A tryptophan, set in a loop between a proline and a glutamate, is the most distinctive residue of this site, which also takes in helical surface and the tail of the chain. The target is a chemoreceptor zinc-binding domain-containing protein from Iodobacter, possibly just one domain of it.

Target sequence: MGIFSYFFGKEKSKIDTYEPWELGLDLDAAINAHQNWKNRLELYLSENSTENLDPDIISCDDKCDLGKWIYSDKTSSIRSTEQYKTLLAAHKKFHYSAGNVVILSRLGKKEQANSAFENEYKLISEKVVFILDSMKRHTSF

Starting nanobody: QVQLVESGGGLVQAEGSLRLSCLVSGDVRRIRSVGWYRQAPGKQREFVARIIRDFFINYADSVRGRFTISKDNSKKTLYLQMGSLQPEDTAVYYCRLDLGGSYWGQGTQVTVSS

In silico complex, binder last:
């Protein structure tokens, strides 16, 4: 109770002084998780991975922490911004492209899977990471 | 010690344009948001436009497409470019800086005549 109460109390206090969208997303963790997908897919394509990757799950953009945040009530105040719309679209394409790489690999289409990885997945992955990294910037006047 | 000084208000004809400035002085770091609010006589202060963490830009529906918020860090100035002004835009405009707590300027009067 103590450590759990301390944790939730501390989070609630931060909410009281920040915009709702600033809660529920650790940008560093989100960037790291999305960068790790590149390595996971490389290993999967090279058959050096023991993971059983399910493309139906991977293609869903609402199951990872970033996706949960994007679709959460916390983002209601920023949903009309061009920047939010760009992030939503890029993140959705990230998951779709990752799933497509796995599907093509499972079908034995190695050249097509590699092409999807190099020419579609990697580009959208870099865009998502760039957007998230841009969100970390604070400026002084 | 943070100070916000608005300027650029005045009397303008309907359909006219005006640019407001908010000069920020003091040691200001880790800005959460910076923006403009307005208060017409007898009304509650209302949100106009805001830049959030130097990335997200948000507008009140009543000004979207007519007003543009921008920030020049080298001049320590927040701007509000107001176009297609209407009499209902008449108000005192306040600059707001959010660092976890709010700082407000004294306001600048904008009067739009028909």
């Amino acid at each position: 109770m103590g450590i759990f109460s301390y944790f939730f109390g501390k989070e609630k206090s931060k909410i009281d002084t920040y915009e709702p969208w600033e809660l529920g997303l650790d940008l560093d963790a989100a960037i790291n998780a999305h960068q790790n997908w590149k390595n996971r897919l490389e290993l999967y394509l090279s058959e050096n991975s023991t993971e059983n990757l399910d493309p139906d799950i991977i293609s869903c953009d609402d199951k990872c922490d970033l996706g949960k945040w994007i679709y959460s009530d916390k983002t209601s105040s920023i949903r009309s911004t061009e920047q939010y719309k760009t992030l939503l679209a890029a993140h959705k394409k990230f998951h779709y492209s990752a799933g497509n790489v796995v599907i093509l690999s499972r079908l034995g289409k190695k050249e097509q899977a590699n092409s999807a990885f190099e020419n579609e997945y990697k580009l959208i992955s870099e865009k998502v990471v760039f957007i998230l990294d841009s969100m970390k910037r604070h400026t002084s006047f | 010690q943070v100070q916000l000084v608005e300027s650029g208000g005045g009397l303008v004809q309907a359909e006219g344009s005006l640019r407001l400035s908010c000069l920020v002085s003091g040691d200001v770091r880790r800005i959460r948001s910076v923006g403009w609010y307005r208060q017409a006589p007898g009304k509650q202060r209302e949100f106009v436009a805001r830049i959030i963490r130097d990335f997200f830009i948000n507008y009140a529906d009543s000004v979207r497409g007519r007003f543009t918020i921008s920030k020049d860090n080298s001049k320590k100035t927040l701007y509000l470019q107001m176009g297609s002004l209407q009499p209902e835009d008449t108000a005192v405009y306040y600059c707001r800086l959010d660092l976890g707590g709010s700082y407000w300027g004294q306001g600048t009067q904008v009067t739009v005549s028909s």

Numbering runs sequentially along each chain, without an antibody scheme. All structures and binding effects here were computed, not measured, and may be mistaken. Each round made one or more swaps in the working design, the best nanobody so far, and was compared with it. The starting design had no reliable pose on the target.

## Round 1: I31L and F56L

With I31L in CDR1 and F56L in CDR2, the nanobody underperformed in silico. One swap moved a side-chain branch and the other replaced an aromatic ring with a smaller aliphatic group. Neither design docked convincingly, so contacts could not explain the drop.

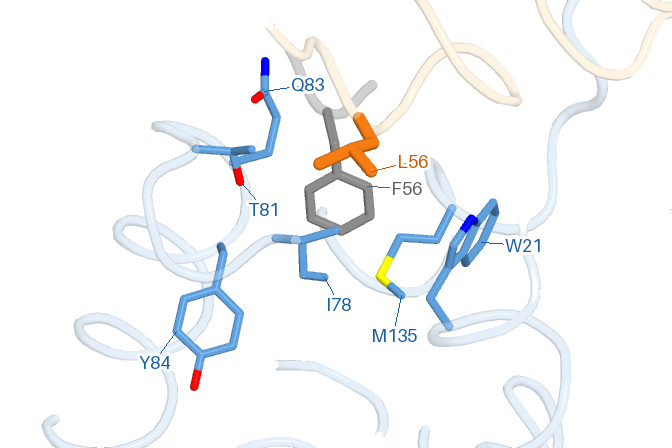
F56L near target Ile78, Gln83, Tyr84 and Met135, with the old side chain gray, the new one orange and target residues blue. These views use one predicted model apiece and draw its polar contacts as dashes; the text counts only contacts that most of the models share.

## Round 2: F56L

F56L alone was inferior by the score. Leucine kept this CDR2 position hydrophobic but gave up the flat ring. The pose remained uncertain, so a preference for the ring was only an inference. Phe56 stayed.

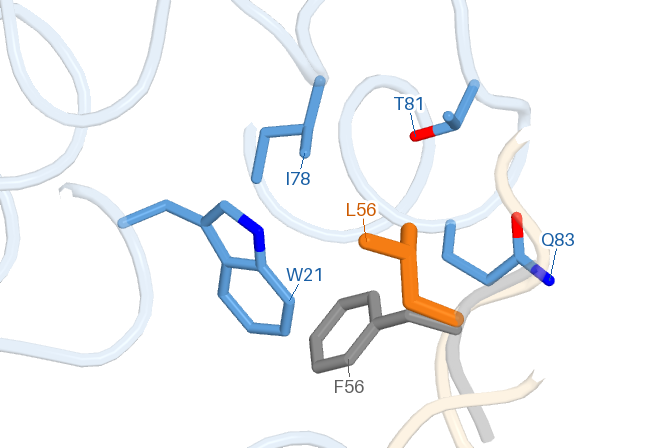
F56L near target Trp21, Ile78, Thr81 and Gln83, with the old binder laid onto the new pose.

## Round 3: R30V

Predicted affinity was lower with R30V in CDR1. A long, positive side chain became short and nonpolar, but no dependable pose showed why that mattered. The starting sequence remained the working design.

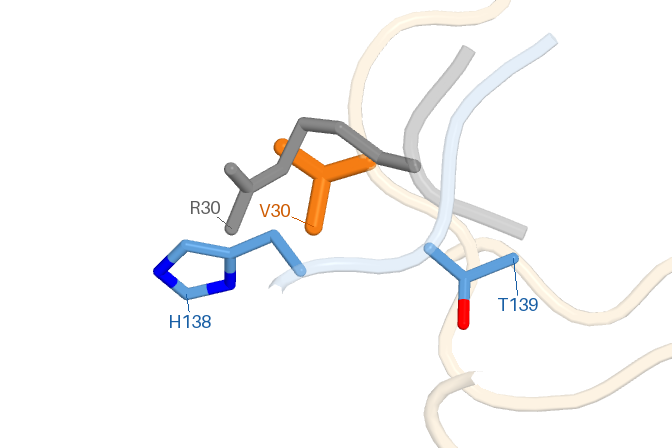
R30V near target His138 and Thr139.

## Round 4: D54Q and F56L

The CDR2 pair D54Q and F56L underperformed in silico. There were again no trustworthy contacts to compare. Adding a longer, neutral side chain at binder position 54 did not rescue the leucine swap.

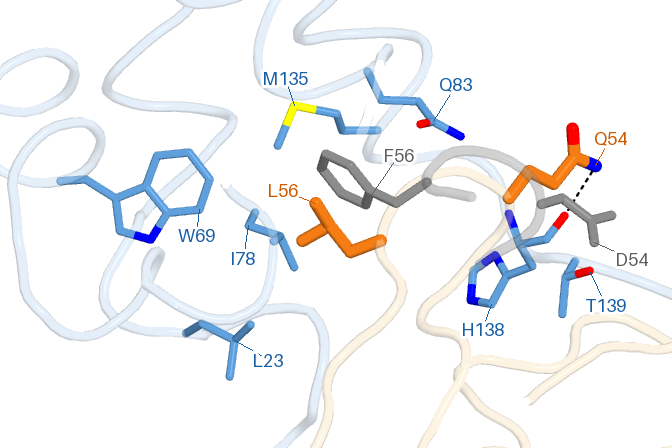
D54Q and F56L near target Trp69, Ile78, Met135 and His138.

## Round 5: R53W

R53W in CDR2 was superior by the score. A credible pose emerged, in which the binder's Trp53 lay against target Trp21 and His138 and hydrogen-bonded to the backbone of Trp21. An indole offers both a broad, rigid face and a hydrogen-bond donor, which probably suited this loop better than a flexible, charged arginine. This became the working design.

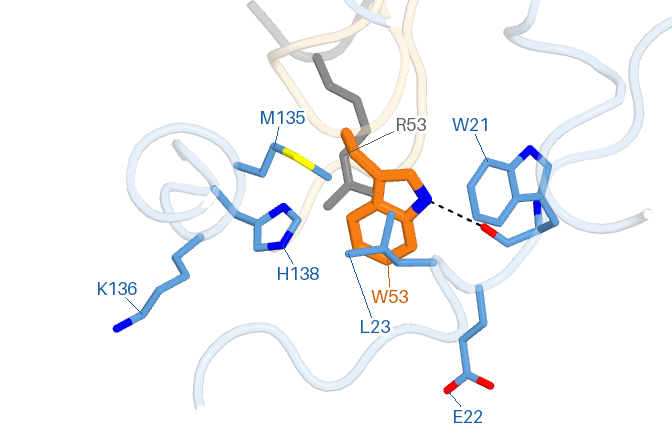
R53W near target Trp21, Glu22, Leu23 and His138.

## Round 6: F56Y, I57T and D98G

Predicted affinity was far lower with F56Y and I57T in CDR2 and D98G in CDR3. The binder's Phe56 had nestled among target Ile78, Gln83, Tyr84 and Met135. Its Ile57 had made a backbone hydrogen bond to target Gln83, and its Asp98 had rested on target Pro20. The variant had no reliable pose. Burying a hydroxyl in a largely nonpolar pocket may have been costly, though no swap was isolated.

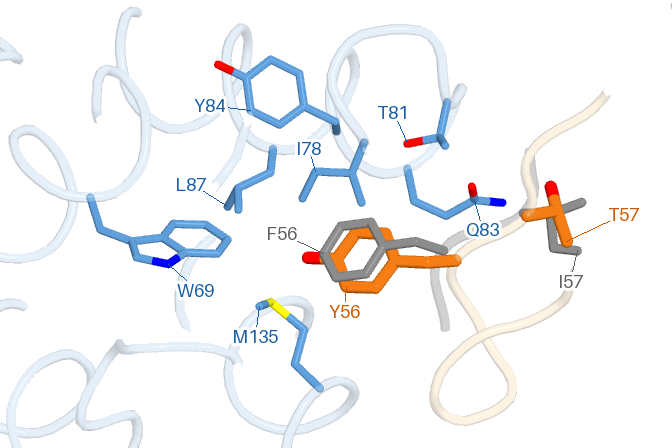
F56Y and I57T near target Ile78, Gln83, Tyr84 and Met135, with the variant laid onto the earlier pose.

## Round 7: R50F, I52Y and F55N

Three CDR2 swaps, R50F, I52Y and F55N, left the nanobody far inferior by the score. Binder Arg50 had formed a salt bridge with target Asp16 and, like binder Ile52, had touched target Tyr18. Binder Phe55 had covered target Gln83, Ile131, Ser134 and Met135. Removing a charge, adding bulk and making a hydrophobic contact polar could each have contributed to the loss of a credible pose.

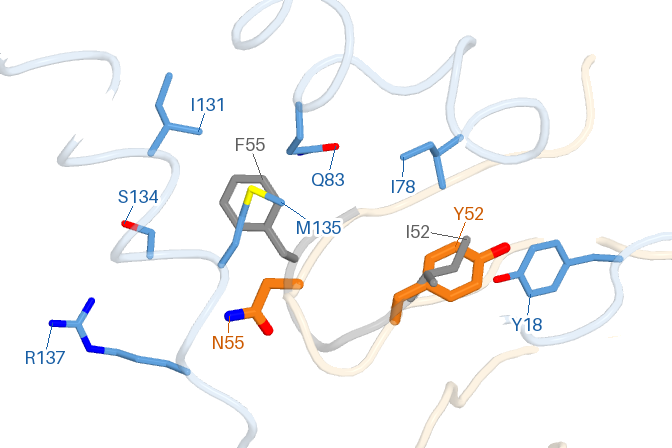
I52Y and F55N near target Tyr18, Ile131 and Met135, with the variant laid onto the earlier pose.

## Round 8: R29H, S33I and F55T

Combining R29H and S33I in CDR1 with F55T in CDR2 gave a design that underperformed badly in silico. Binder Arg29 had leaned on target Ser140, and binder Ser33 had only grazed target Pro20. The nanobody no longer docked convincingly. Threonine was plausibly too small to cover target Ile131 and Met135 as the ring had, but the CDR1 swaps could also have hurt.

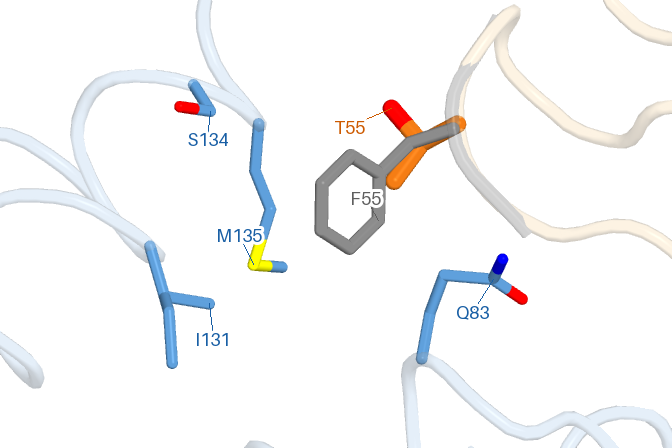
F55T near target Gln83, Ile131, Ser134 and Met135, with the variant laid onto the earlier pose.

## Round 9: G100S and G101S

With G100S and G101S in CDR3, predicted affinity was much higher. Neither glycine had held a steady contact; afterwards binder Ser100 just brushed target Trp21, and Ser101 still had no lasting partner.

The pose, however, shifted. Binder Arg30 settled on target Trp21, while binder Trp53 gained contact with target Lys74 and a hydrogen bond to the backbone of target Pro20. Binder Asn58 lost its hydrogen bond to the backbone of target Ser77. Serine allows fewer backbone conformations than glycine, so the pair may have helped indirectly by steadying CDR3. Both swaps were carried forward.

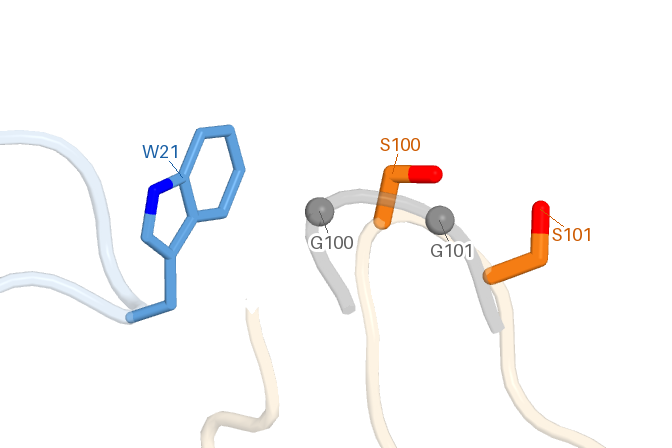
G100S and G101S near target Trp21.

## Round 10: I57F and L97I

I57F in CDR2 with L97I in CDR3 proved inferior by the score. Binder Phe57 kept the backbone hydrogen bond to target Gln83 and also packed against it. Binder Ile97 reached target Phe141, where leucine had made no steady contact. These added contacts did not explain the decline, and the pair was dropped.

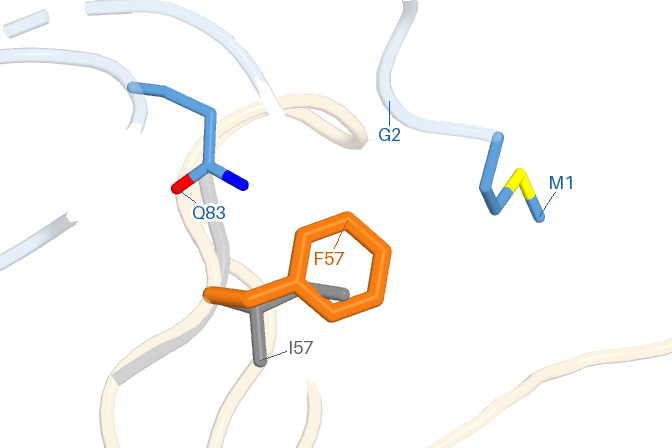
I57F near target Met1, Gly2 and Gln83, with the old binder laid onto the new pose.

## Round 11: R96K

The CDR3 swap R96K lowered predicted affinity. Neither side chain steadily touched the target, yet binder Arg32 lost contact with target Pro20, and binder Trp53 lost its packing on target Trp21 and its hydrogen bond to the Pro20 backbone. Since the charge was unchanged, arginine's guanidinium group may have been supporting the binding loops from within.

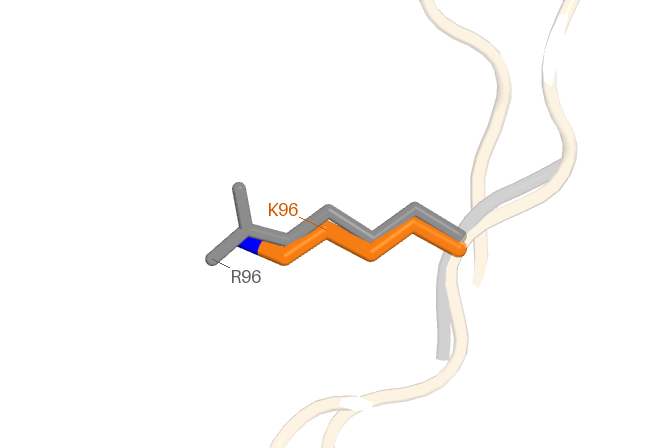
R96K, with no target residue close enough to be drawn.

## Round 12: F56Y and I57T

F56Y and I57T in CDR2 underperformed by a wide margin in silico, and the pose became unreliable. Binder Phe56 had been enclosed by target Trp69, Ile78, Thr81, Gln83, Tyr84 and Met135. Threonine could in principle have kept binder position 57's backbone bond to Gln83, so suspicion fell on the tyrosine hydroxyl, without proof. Unlike in round 6, no CDR3 swap accompanied the pair.

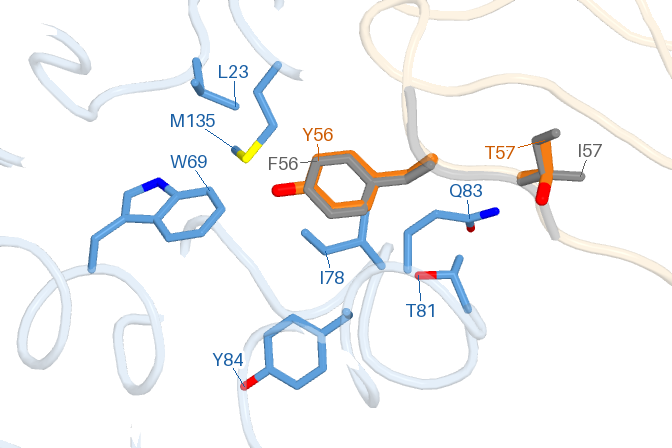
F56Y and I57T near target Trp69, Ile78, Tyr84 and Met135, with the variant laid onto the earlier pose.

## Round 13: I57F, N58E and L99A

A variant carrying I57F and N58E in CDR2 and L99A in CDR3 outperformed the working design in silico. Binder Phe57 again added packing on target Gln83 while keeping the backbone bond. Binder Asn58 had hydrogen-bonded to target Ser80 and rested on target Thr81, whereas Glu58 only skimmed those two and Ser77. Binder position 99 had no steady contact either way.

Because I57F had also appeared in the losing pair of round 10, the gain could not be assigned to it alone. All three swaps entered the working design.

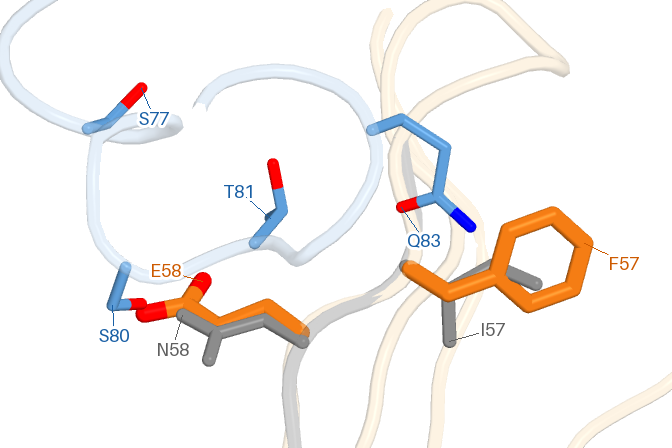
I57F and N58E near target Ser77, Ser80, Thr81 and Gln83.

## Round 14: R30S, I52R and F55I

R30S in CDR1, with I52R and F55I in CDR2, was far inferior by the score. Binder Arg30 had lain on target Trp21, binder Ile52 on target Ile78, and binder Phe55 on the patch around target Ile131. No credible pose survived. Shortening two contacting side chains and bringing a charge to a nonpolar contact were all plausible causes.

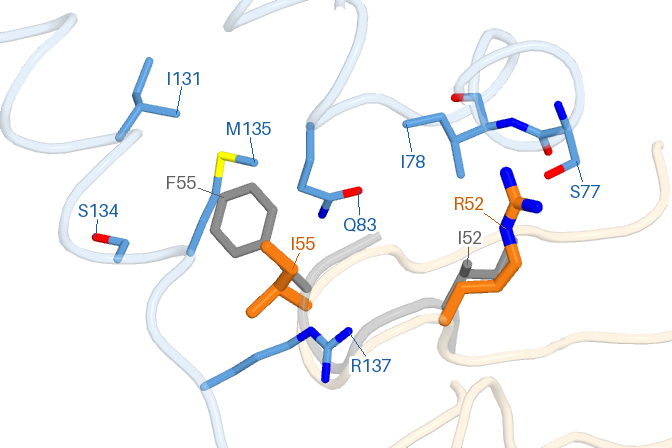
I52R and F55I near target Ile78, Ile131 and Met135, with the variant laid onto the earlier pose.

## Round 15: R32G and D54N

Predicted affinity fell with R32G in CDR1 and D54N in CDR2. Binder Arg32 had packed against target Pro20 and Trp21 and hydrogen-bonded to target Ser77; glycine kept only a faint touch on Trp21. Binder Asn54 retained aspartate's contact with target Arg137, adding packing on target His138 and a hydrogen bond to the backbone of target Ser134.

Elsewhere, binder Trp53 and Ala99 gained hydrogen bonds to target Trp21. Trp53 also traded target Lys74 for Trp69, and binder Phe55 left target Ser134. The new bonds apparently did not make up for losing the arginine, the negative charge beside Arg137, or both.

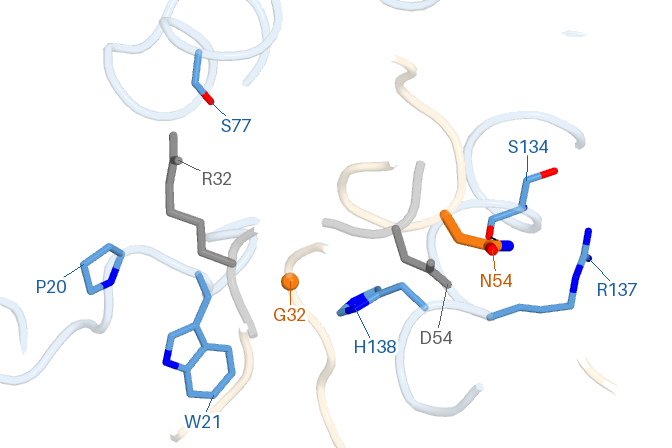
R32G and D54N near target Pro20, Trp21, Ser77, Ser134 and Arg137.

## Round 16: D54E, F55M and L97Q

D54E and F55M in CDR2, joined by L97Q in CDR3, underperformed severely in silico. Binder Asp54 had sat against target Arg137, binder Phe55 against the Ile131 patch, and binder Leu97, by now, against target Phe141. The pose became uncertain. Flexible methionine may have been a poor substitute for a ring, and polar glutamine a poor partner for Phe141, but the effects were not separable.

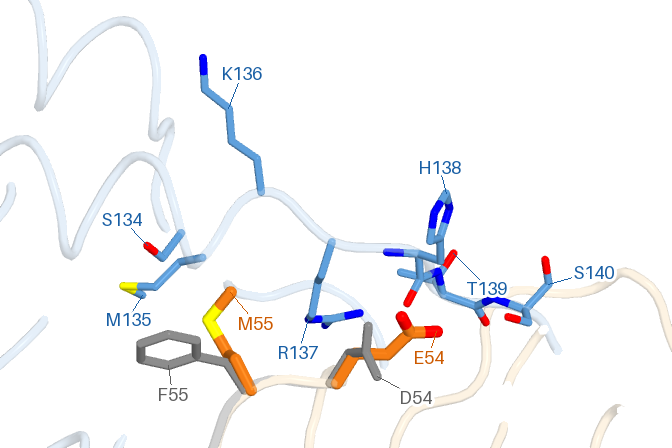
D54E and F55M near target Ser134, Met135 and Arg137, with the variant laid onto the earlier pose.

## Round 17: F57G and S100V

F57G in CDR2 and S100V in CDR3 gave far lower predicted affinity. Binder Gly57 preserved the backbone bond to target Gln83 but lost the packing. Binder Val100 made no steady contact, whereas serine had come to rest on target Trp21. Lost packing and a looser CDR2 backbone may both have contributed.

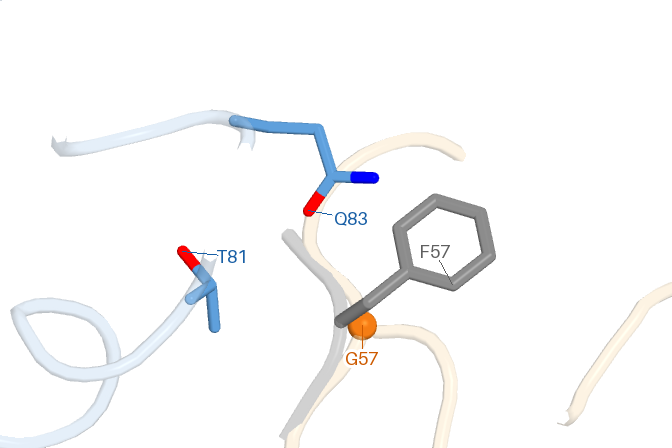
F57G near target Thr81 and Gln83, with the old binder laid onto the new pose.

## Round 18: D54E, F57R and E58I

By the score, the CDR2 trio D54E, F57R and E58I was far inferior. The binder's Asp54 had contacted target Arg137, its Phe57 had held target Gln83, and its Glu58 had been marginal. Without a dependable pose the cause stayed unclear, although D54E had also featured in the collapse of round 16.

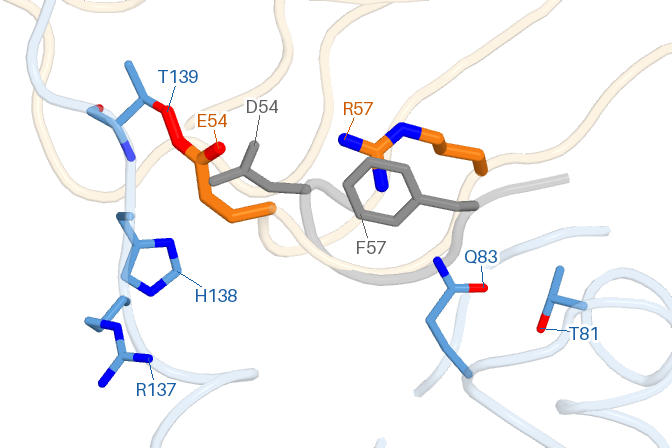
D54E and F57R near target Thr81, Gln83 and Arg137.

## What the target wants

The best design came from round 13 and carried R53W, I57F, N58E, L99A, G100S and G101S. Its modelled interface was confident and its predicted affinity far higher than at the start.

Final nanobody: QVQLVESGGGLVQAEGSLRLSCLVSGDVRRIRSVGWYRQAPGKQREFVARIIWDFFFEYADSVRGRFTISKDNSKKTLYLQMGSLQPEDTAVYYCRLDASSSYWGQGTQVTVSS

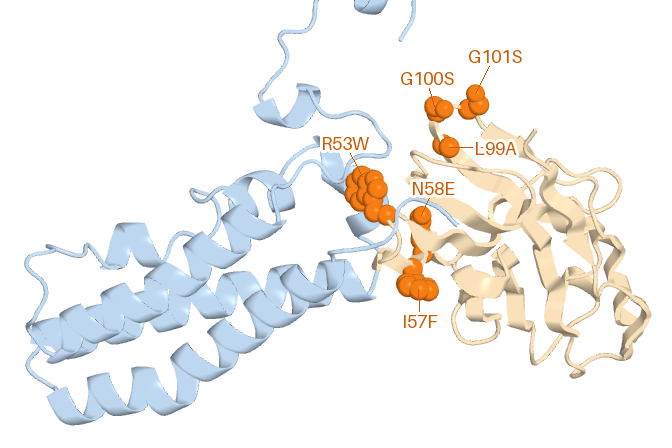
The whole final complex, with the target pale blue, the binder pale orange and side chains that differ from the start as orange spheres.

The predictions favored an aromatic-rich CDR2. Binder Trp53, the only swap to help on its own, spanned target Trp21, Glu22, Leu23, Lys74, Ile78 and Arg137 and hydrogen-bonded to the Pro20 backbone. The binder also did best with Phe55 over target Ile131 and Met135, Phe56 in the pocket by target Trp69 and Tyr84, and Phe57 against target Gln83. Nonpolar Ile52 met target Ile78, and short, acidic Asp54 met target Arg137.

Around that core, the models favored binder Arg30 and Arg32 on the target's Trp21 loop, serines at binder positions 100 and 101, and Arg96 as likely internal support. Binder Val24, Ile31, Val34 and Leu97, with framework Lys71 and Lys76, gathered around target Phe141.

The predictions argued against smaller or more polar replacements for the CDR2 phenylalanines, against trimming the CDR1 arginines, and against lysine at binder position 96. Most of those warnings came from combined swaps, so they applied more firmly to the combinations than to any one residue.